# Mutational analysis of a minibinder against a polyketide cyclase/dehydrase

The starting design was a 78-residue minibinder, modelled with its third strand along the N-terminal strand of a polyketide cyclase/dehydrase from Hyphomicrobiales and its helix against a helix of that target.

Target sequence: MQIHASRMLVASPAKVFRLVSNAVDWPLILRSVQSAELVTKGAVGVGSRLRERRLLLGADAIIESEVIEFTRPHRLRLFVASSDRTFDRDFMIDALDTGGSRLTLVIRPGSRASTGRVLLDISLPILQVRLSDELELDIADFAAALRG

Starting binder sequence: MEYIKVSKKGNELIVGRGTSEEISDDSPVVVIEIKKDEDGEPVTSQVERTYKMLIEGYLENGYEIVKEEENSTILRKV

Binder Val31 and Glu33 made backbone hydrogen bonds with target His4 and Gln2, respectively. Binder Val30 rested on target Ile3 and Ser132, and binder Ile32 on target Met1, Ile3 and Gln128. In the flanking loops, binder Pro28, Ile34 and Lys35 met target Arg7, Met1 and Gln2. From the binder helix, Met53, Leu54 and Tyr58 reached target Pro125, Gln128 and Val129. Binder Arg17 formed a salt bridge with target Asp133, which also lay near the like charge of binder Glu2.

All structures and outcomes described here express how a predictive model saw the interface, and none was measured in a laboratory. Each variant was made from, and compared with, the best design so far, called the template. Mutations always refer to the binder.

(1) P28E+V30L+Y58I scored below the starting design and was discarded. The original residues had touched target Arg7 (from position 28), Ile3 and Ser132 (from 30), and Val129 (from 58). The variant could not be placed reliably on the target, and with loop, strand and helix altered together, no single mutation could be blamed.

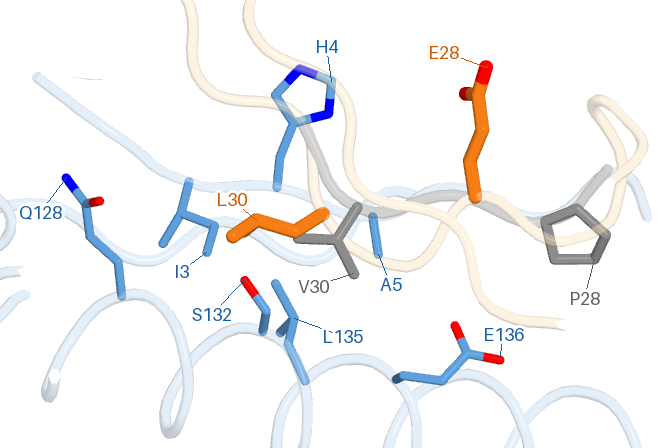
V30L and P28E are overlaid on the earlier pose near target Ile3, Ala5, Ser132 and Glu136, with old side chains in gray, new ones in orange and target residues in blue. Each close-up shows one of several predicted models, with close polar atoms joined by dashes; the text follows the consensus of the predictions, so the two can differ.

(2) V29Y was predicted to bind more weakly, so the template stood. Binder Val29, in the third strand, had only grazed target His4, Ala5 and Ser6. Tyrosine offered a larger surface, but no dependable binding pose emerged to show why it fared worse.

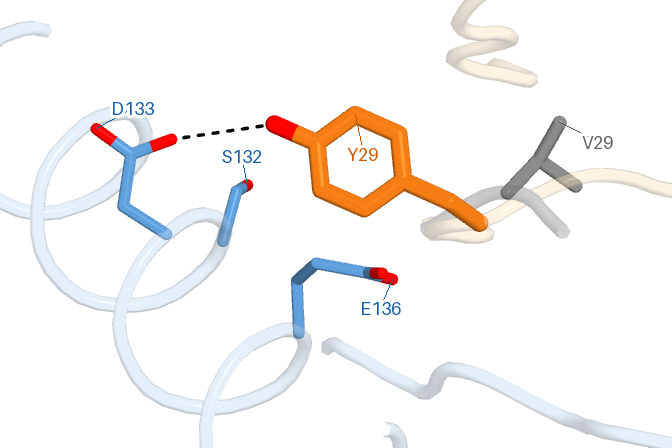
V29Y is shown with target Ser132, Asp133 and Glu136.

(3) V29Y+G57N+N61K scored far above the starting design and became the template. In the binder helix, Gly57 and Asn61 had hardly reached the target. In a shifted pose, Asn57 lay against target Val129 and hydrogen-bonded to target Asp133, with which Lys61 formed a salt bridge. Binder Tyr29 contacted target Ser6 and paired with its backbone. Binder Arg17 moved its salt bridge from target Asp133 to Glu136, binder Val30 exchanged target Ile3 for Ala5, and binder Asp26 gained target Met8. Both target acids thus had a positive partner, a plausible source of the gain. Since V29Y alone had been unfavorable, one or both helix mutations appeared necessary.

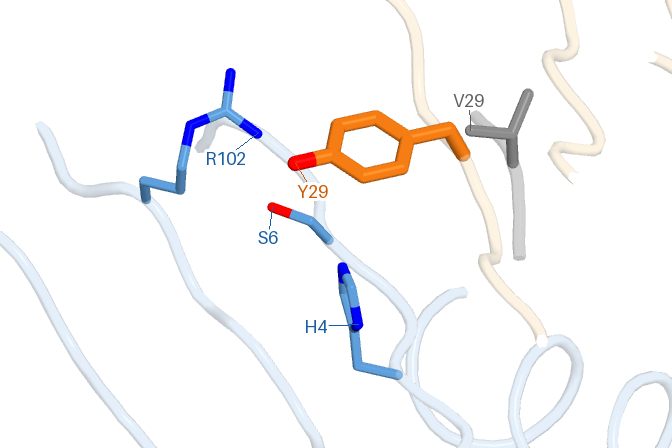
V29Y is shown beside target His4, Ser6 and Arg102.

(4) V30E+R49K was computed to be strongly unfavorable and was dropped. Binder Val30 had nestled among target Ala5, Ser132 and Glu136, and binder Arg49 against target Pro125. The variant adopted another pose, with Glu30 forming a salt bridge to target Arg7 and touching Ala140, and Lys49 meeting target Val10. A carboxylate was probably ill suited to the original site beside target Glu136, although its effect was not isolated. A new salt bridge did not by itself signal a better interface.

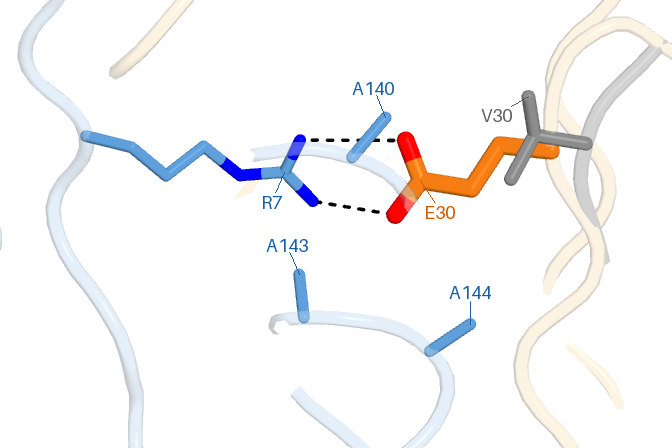
V30E is shown near target Arg7, Ala140, Ala143 and Ala144, with the old binder overlaid on the new pose.

(5) I32F+M53G scored far below the template. Binder Ile32 had contacted target Met1, Ile3 and Ser132, while binder Met53 had covered the hydrophobic patch of target Pro125, Ile126 and Val129. The variant had no trustworthy placement. Phenylalanine may have crowded the strand interface, and glycine both removed a nonpolar side chain and may have loosened the helix.

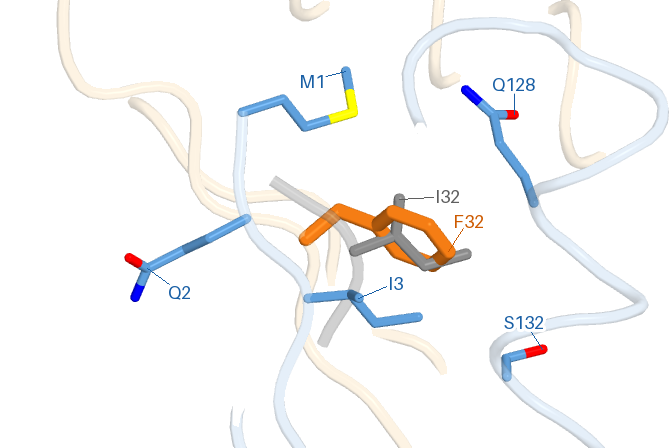
I32F is shown with target Met1, Ile3, Gln128 and Ser132.

(6) G16K was predicted to be advantageous and was carried forward. Neither glycine nor lysine at this position in the binder's second strand made a lasting contact with the target, so the contacts did not explain the gain. Lysine generally suits a strand better than glycine does and may have steadied the fold.

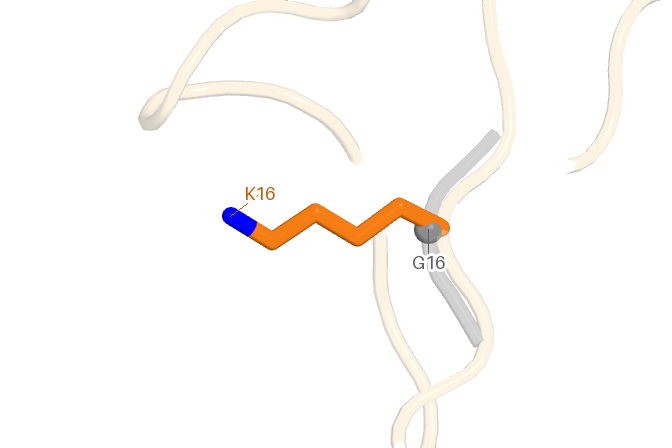
G16K is shown with no target residue close enough to be drawn.

(7) For Y29V+N57G, the prediction was much weaker binding, and the template was kept. These reversions replaced binder Tyr29, which had paired with target Ser6, and binder Asn57, which had engaged target Val129 and Asp133. The pose became uncertain even though binder Lys61 remained, but this variant could not separate the two mutations.

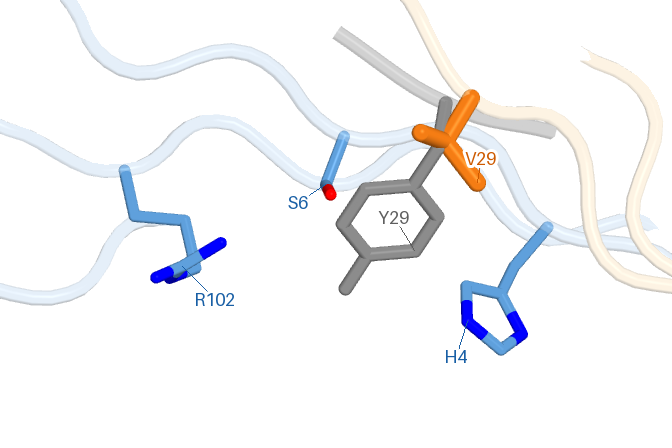
Y29V is shown near target His4, Ser6 and Arg102.

(8) K35P scored about level with the template and was not adopted. Binder Lys35, in the loop after the third strand, had touched and hydrogen-bonded to target Gln2, whereas proline leaned on target Met1. Binder Glu38 also ceased to lie near the like charge of target Asp121. The hydrogen bond seemed either dispensable or offset by these changes.

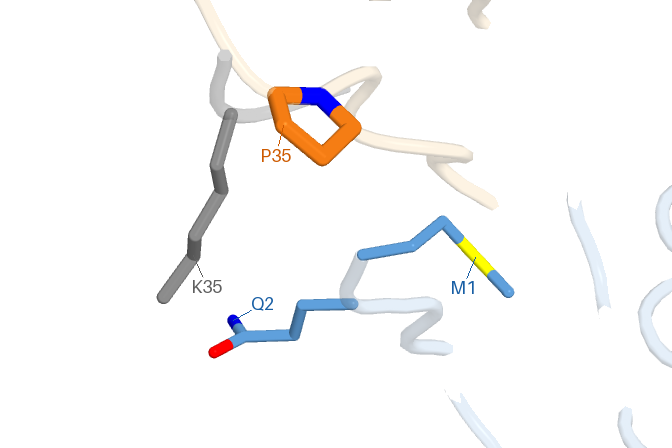
K35P is shown beside target Met1 and Gln2.

(9) R49V+N57F was computed to be unfavorable and was set aside. Valine preserved the contact of binder position 49 with target Pro125. Phe57 lay against target Val129 and Asp133 but could not supply asparagine's hydrogen bond. Elsewhere, binder Gln46 gained a hydrogen bond to the backbone of target Ser123, while binder Asp26 and Lys35 lost target Met8 and Gln2. Placing a nonpolar ring against a carboxylate was a likely cost.

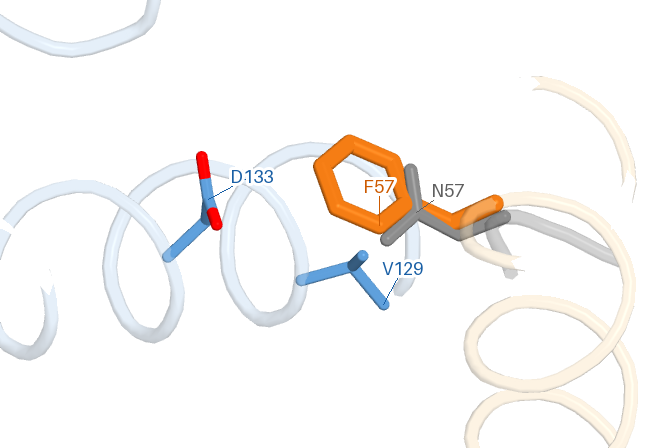
N57F is shown with target Val129 and Asp133.

(10) R49A was predicted to be tolerated, with no real gain, and the template was unchanged. Alanine only brushed target Pro125, on which arginine had rested. Binder Lys35 lost target Gln2, and binder Glu38 no longer approached target Asp121. The long side chain at position 49 apparently mattered little, which pointed toward V30E and N57F as the likelier causes in variants 4 and 9.

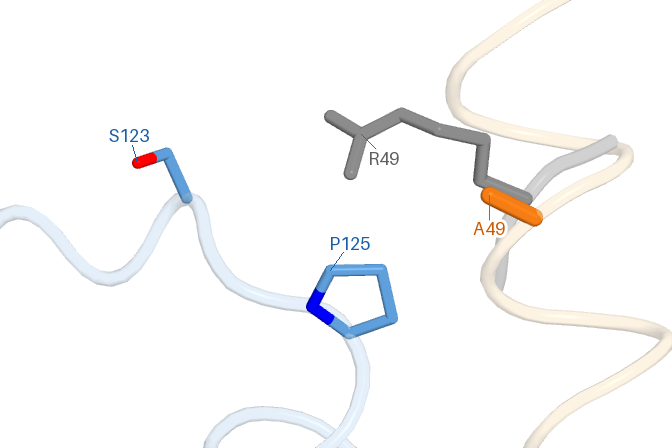
R49A is shown near target Ser123 and Pro125.

(11) N57G alone scored far below the template. Without the asparagine that had touched target Val129 and hydrogen-bonded to Asp133, the binder could no longer be positioned with confidence. This mutation was enough to account for variant 7. Glycine may also have destabilized the helix, but the result with phenylalanine suggested that the polar contact itself had value.

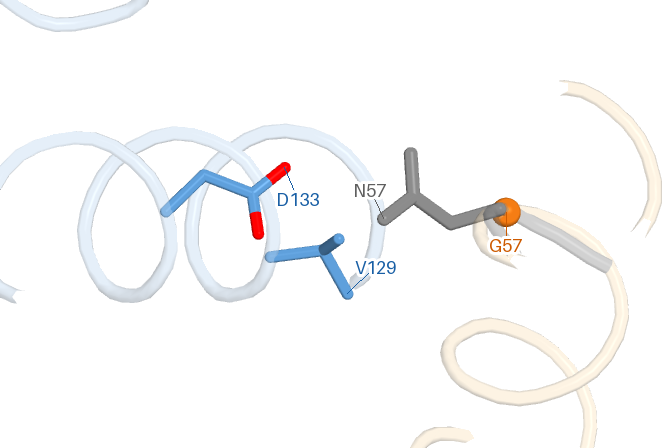
N57G is overlaid on the earlier pose beside target Val129 and Asp133.

(12) K35R+L54D was predicted to be severely damaging and was rejected. Binder Lys35 had bonded to target Gln2 and binder Leu54 had lain against target Val129, whereas the variant gave no reliable complex. Because position 35 had accepted even proline, the more probable cause was the charged aspartate introduced into a hydrophobic contact.

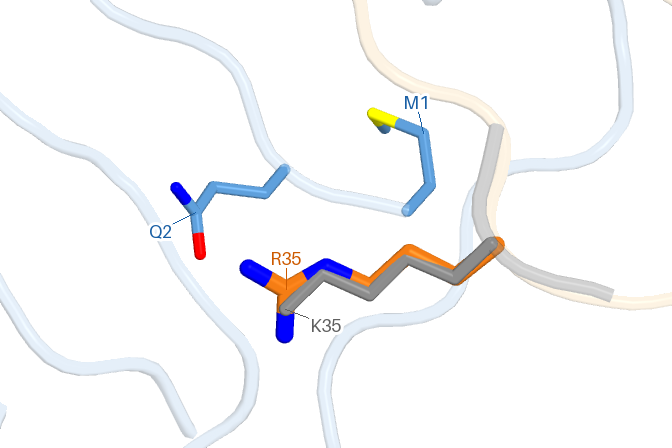
K35R is overlaid on the earlier pose near target Met1 and Gln2.

(13) S27A+I34L was predicted to bind more tightly and became the template. Both positions lay in binder loops. Residue 27 had no persistent target contact before or after, and Leu34 lightly touched target Met1 and Gln128, where isoleucine had grazed only Gln128. Neighboring Lys35 exchanged target Gln2 for a salt bridge with target Asp121, and binder Glu38 no longer sat near that acid. Better charge pairing may have contributed, but neither mutation could be credited individually.

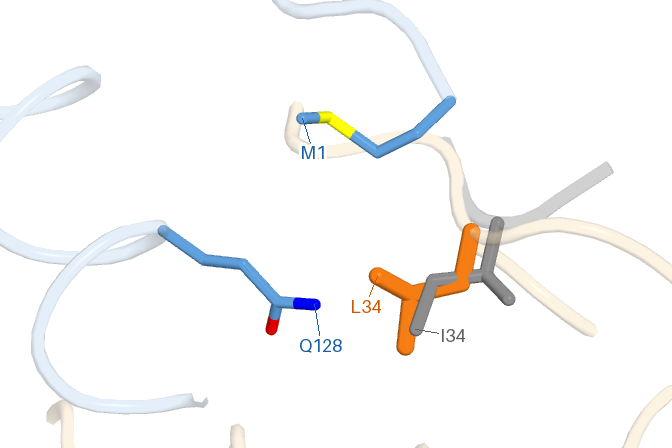
I34L is shown with target Met1 and Gln128.

(14) S24P+Y29V+E33K was computed to be neutral and was not retained. Binder loop position 24 still made no stable contact. Val29 kept the packing and backbone hydrogen bond with target Ser6, and Lys33 did the same with target Gln2. Strand pairing uses main-chain atoms, which probably explained why both a smaller side chain and a reversed charge were accommodated.

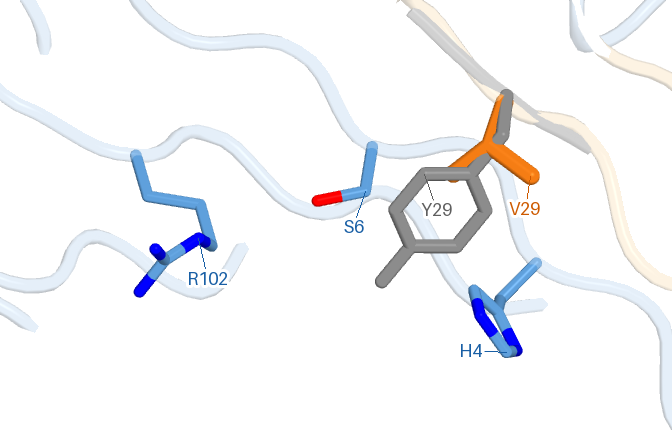
Y29V is shown alongside target His4, Ser6 and Arg102.

(15) D26I+P28S+K61F scored far below the template. Binder Ile26 lost the contact that aspartate had made with target Met8, while Ser28 still touched target Arg7 as proline had. Phe61 lost the salt bridge with target Asp133 and found no steady partner. Removal of that charge pair was a plausible cause, although the loop mutations, including the loss of a rigid proline, could also have contributed.

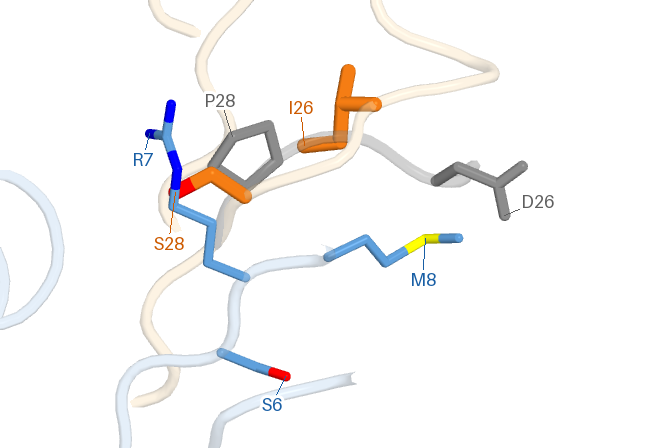
P28S and D26I are shown near target Ser6, Arg7 and Met8.

(16) Y29V+R49I left predicted binding about the same, and the template stayed. Binder Val29 again paired with target Ser6. Ile49 sat more fully on target Pro125 than arginine had, and binder Ile32 gained target Gln128, without net benefit. Together with variants 2 and 14, this suggested that the tyrosine ring offered little of its own.

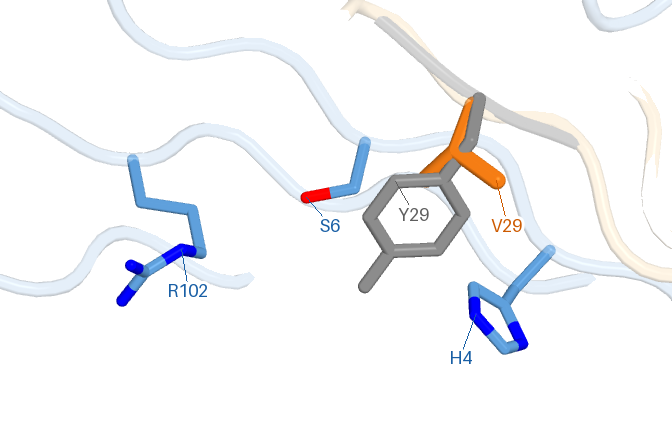
Y29V is shown with target His4, Ser6 and Arg102.

(17) R17S+I32A was computed to be highly unfavorable and was discarded. Serine in the binder's second strand lost arginine's packing and salt bridge with target Glu136. Ala32 still touched target Ile3 but no longer reached Ser132. Binder Thr50 traded its hydrogen bond with target Gln128 for contact with Pro125, and new contacts from binder Leu34 and Gln46 to target Gln128 and Ser123 did not compensate. Either shortened side chain, or both, could have been responsible.

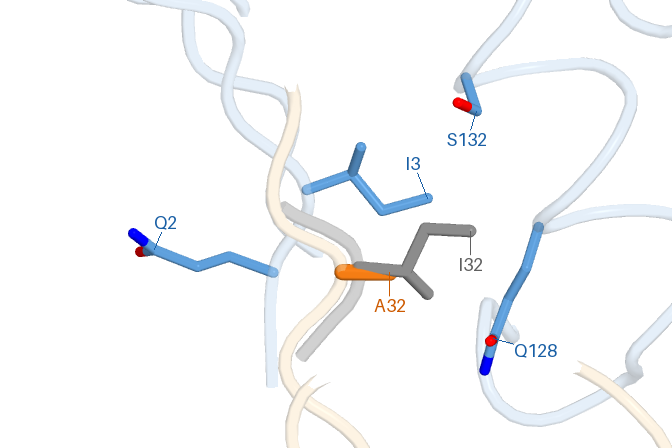
I32A is shown beside target Gln2, Ile3, Gln128 and Ser132.

The best design overall was variant 13, which carried G16K+S27A+V29Y+I34L+G57N+N61K. It scored far above the starting design, and its interface was predicted with confidence.

Final binder sequence: MEYIKVSKKGNELIVKRGTSEEISDDAPYVVIELKKDEDGEPVTSQVERTYKMLIENYLEKGYEIVKEEENSTILRKV

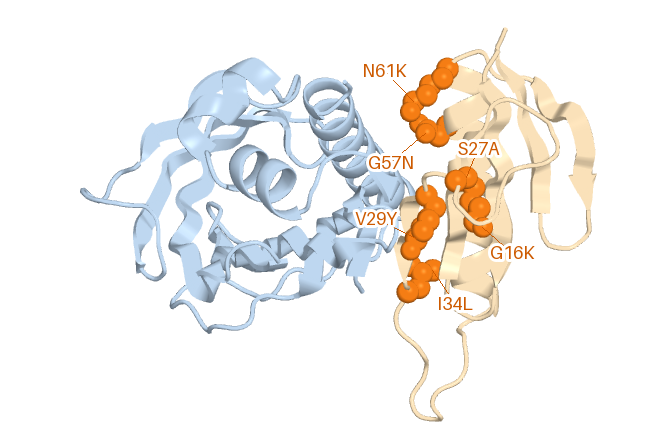
The final complex is shown with the target in pale blue, the binder in pale orange and side chains that differ from the start as orange spheres.

The predictions favored a binder strand pairing through positions 29, 31 and 33 with the backbone of target Ser6, His4 and Gln2. Between these, the branched nonpolar side chains of binder Val30 and Ile32 spanned the target's strand and helix, while hydrophobic Met53 and Leu54 covered the patch around target Val129. The acidic part of the target helix was best matched by a hydrogen-bond donor at binder position 57 and positive charges at 61 and 17, with Asn57 and Lys61 facing target Asp133 and Arg17 facing Glu136. Of these side chains, only Asn57 was tested in isolation. Away from the interface, lysine was preferred to glycine at binder position 16.

Once these contacts were in place, binder positions 29, 33, 35 and 49 tolerated substitution. The predictions disfavored variants with glycine at helix positions 53 or 57, acids at 30 or 54, phenylalanine in place of the partners of target Asp133, a much larger or smaller residue at 32, or the loss of binder Arg17 or Pro28, although most of this evidence came from combined mutations.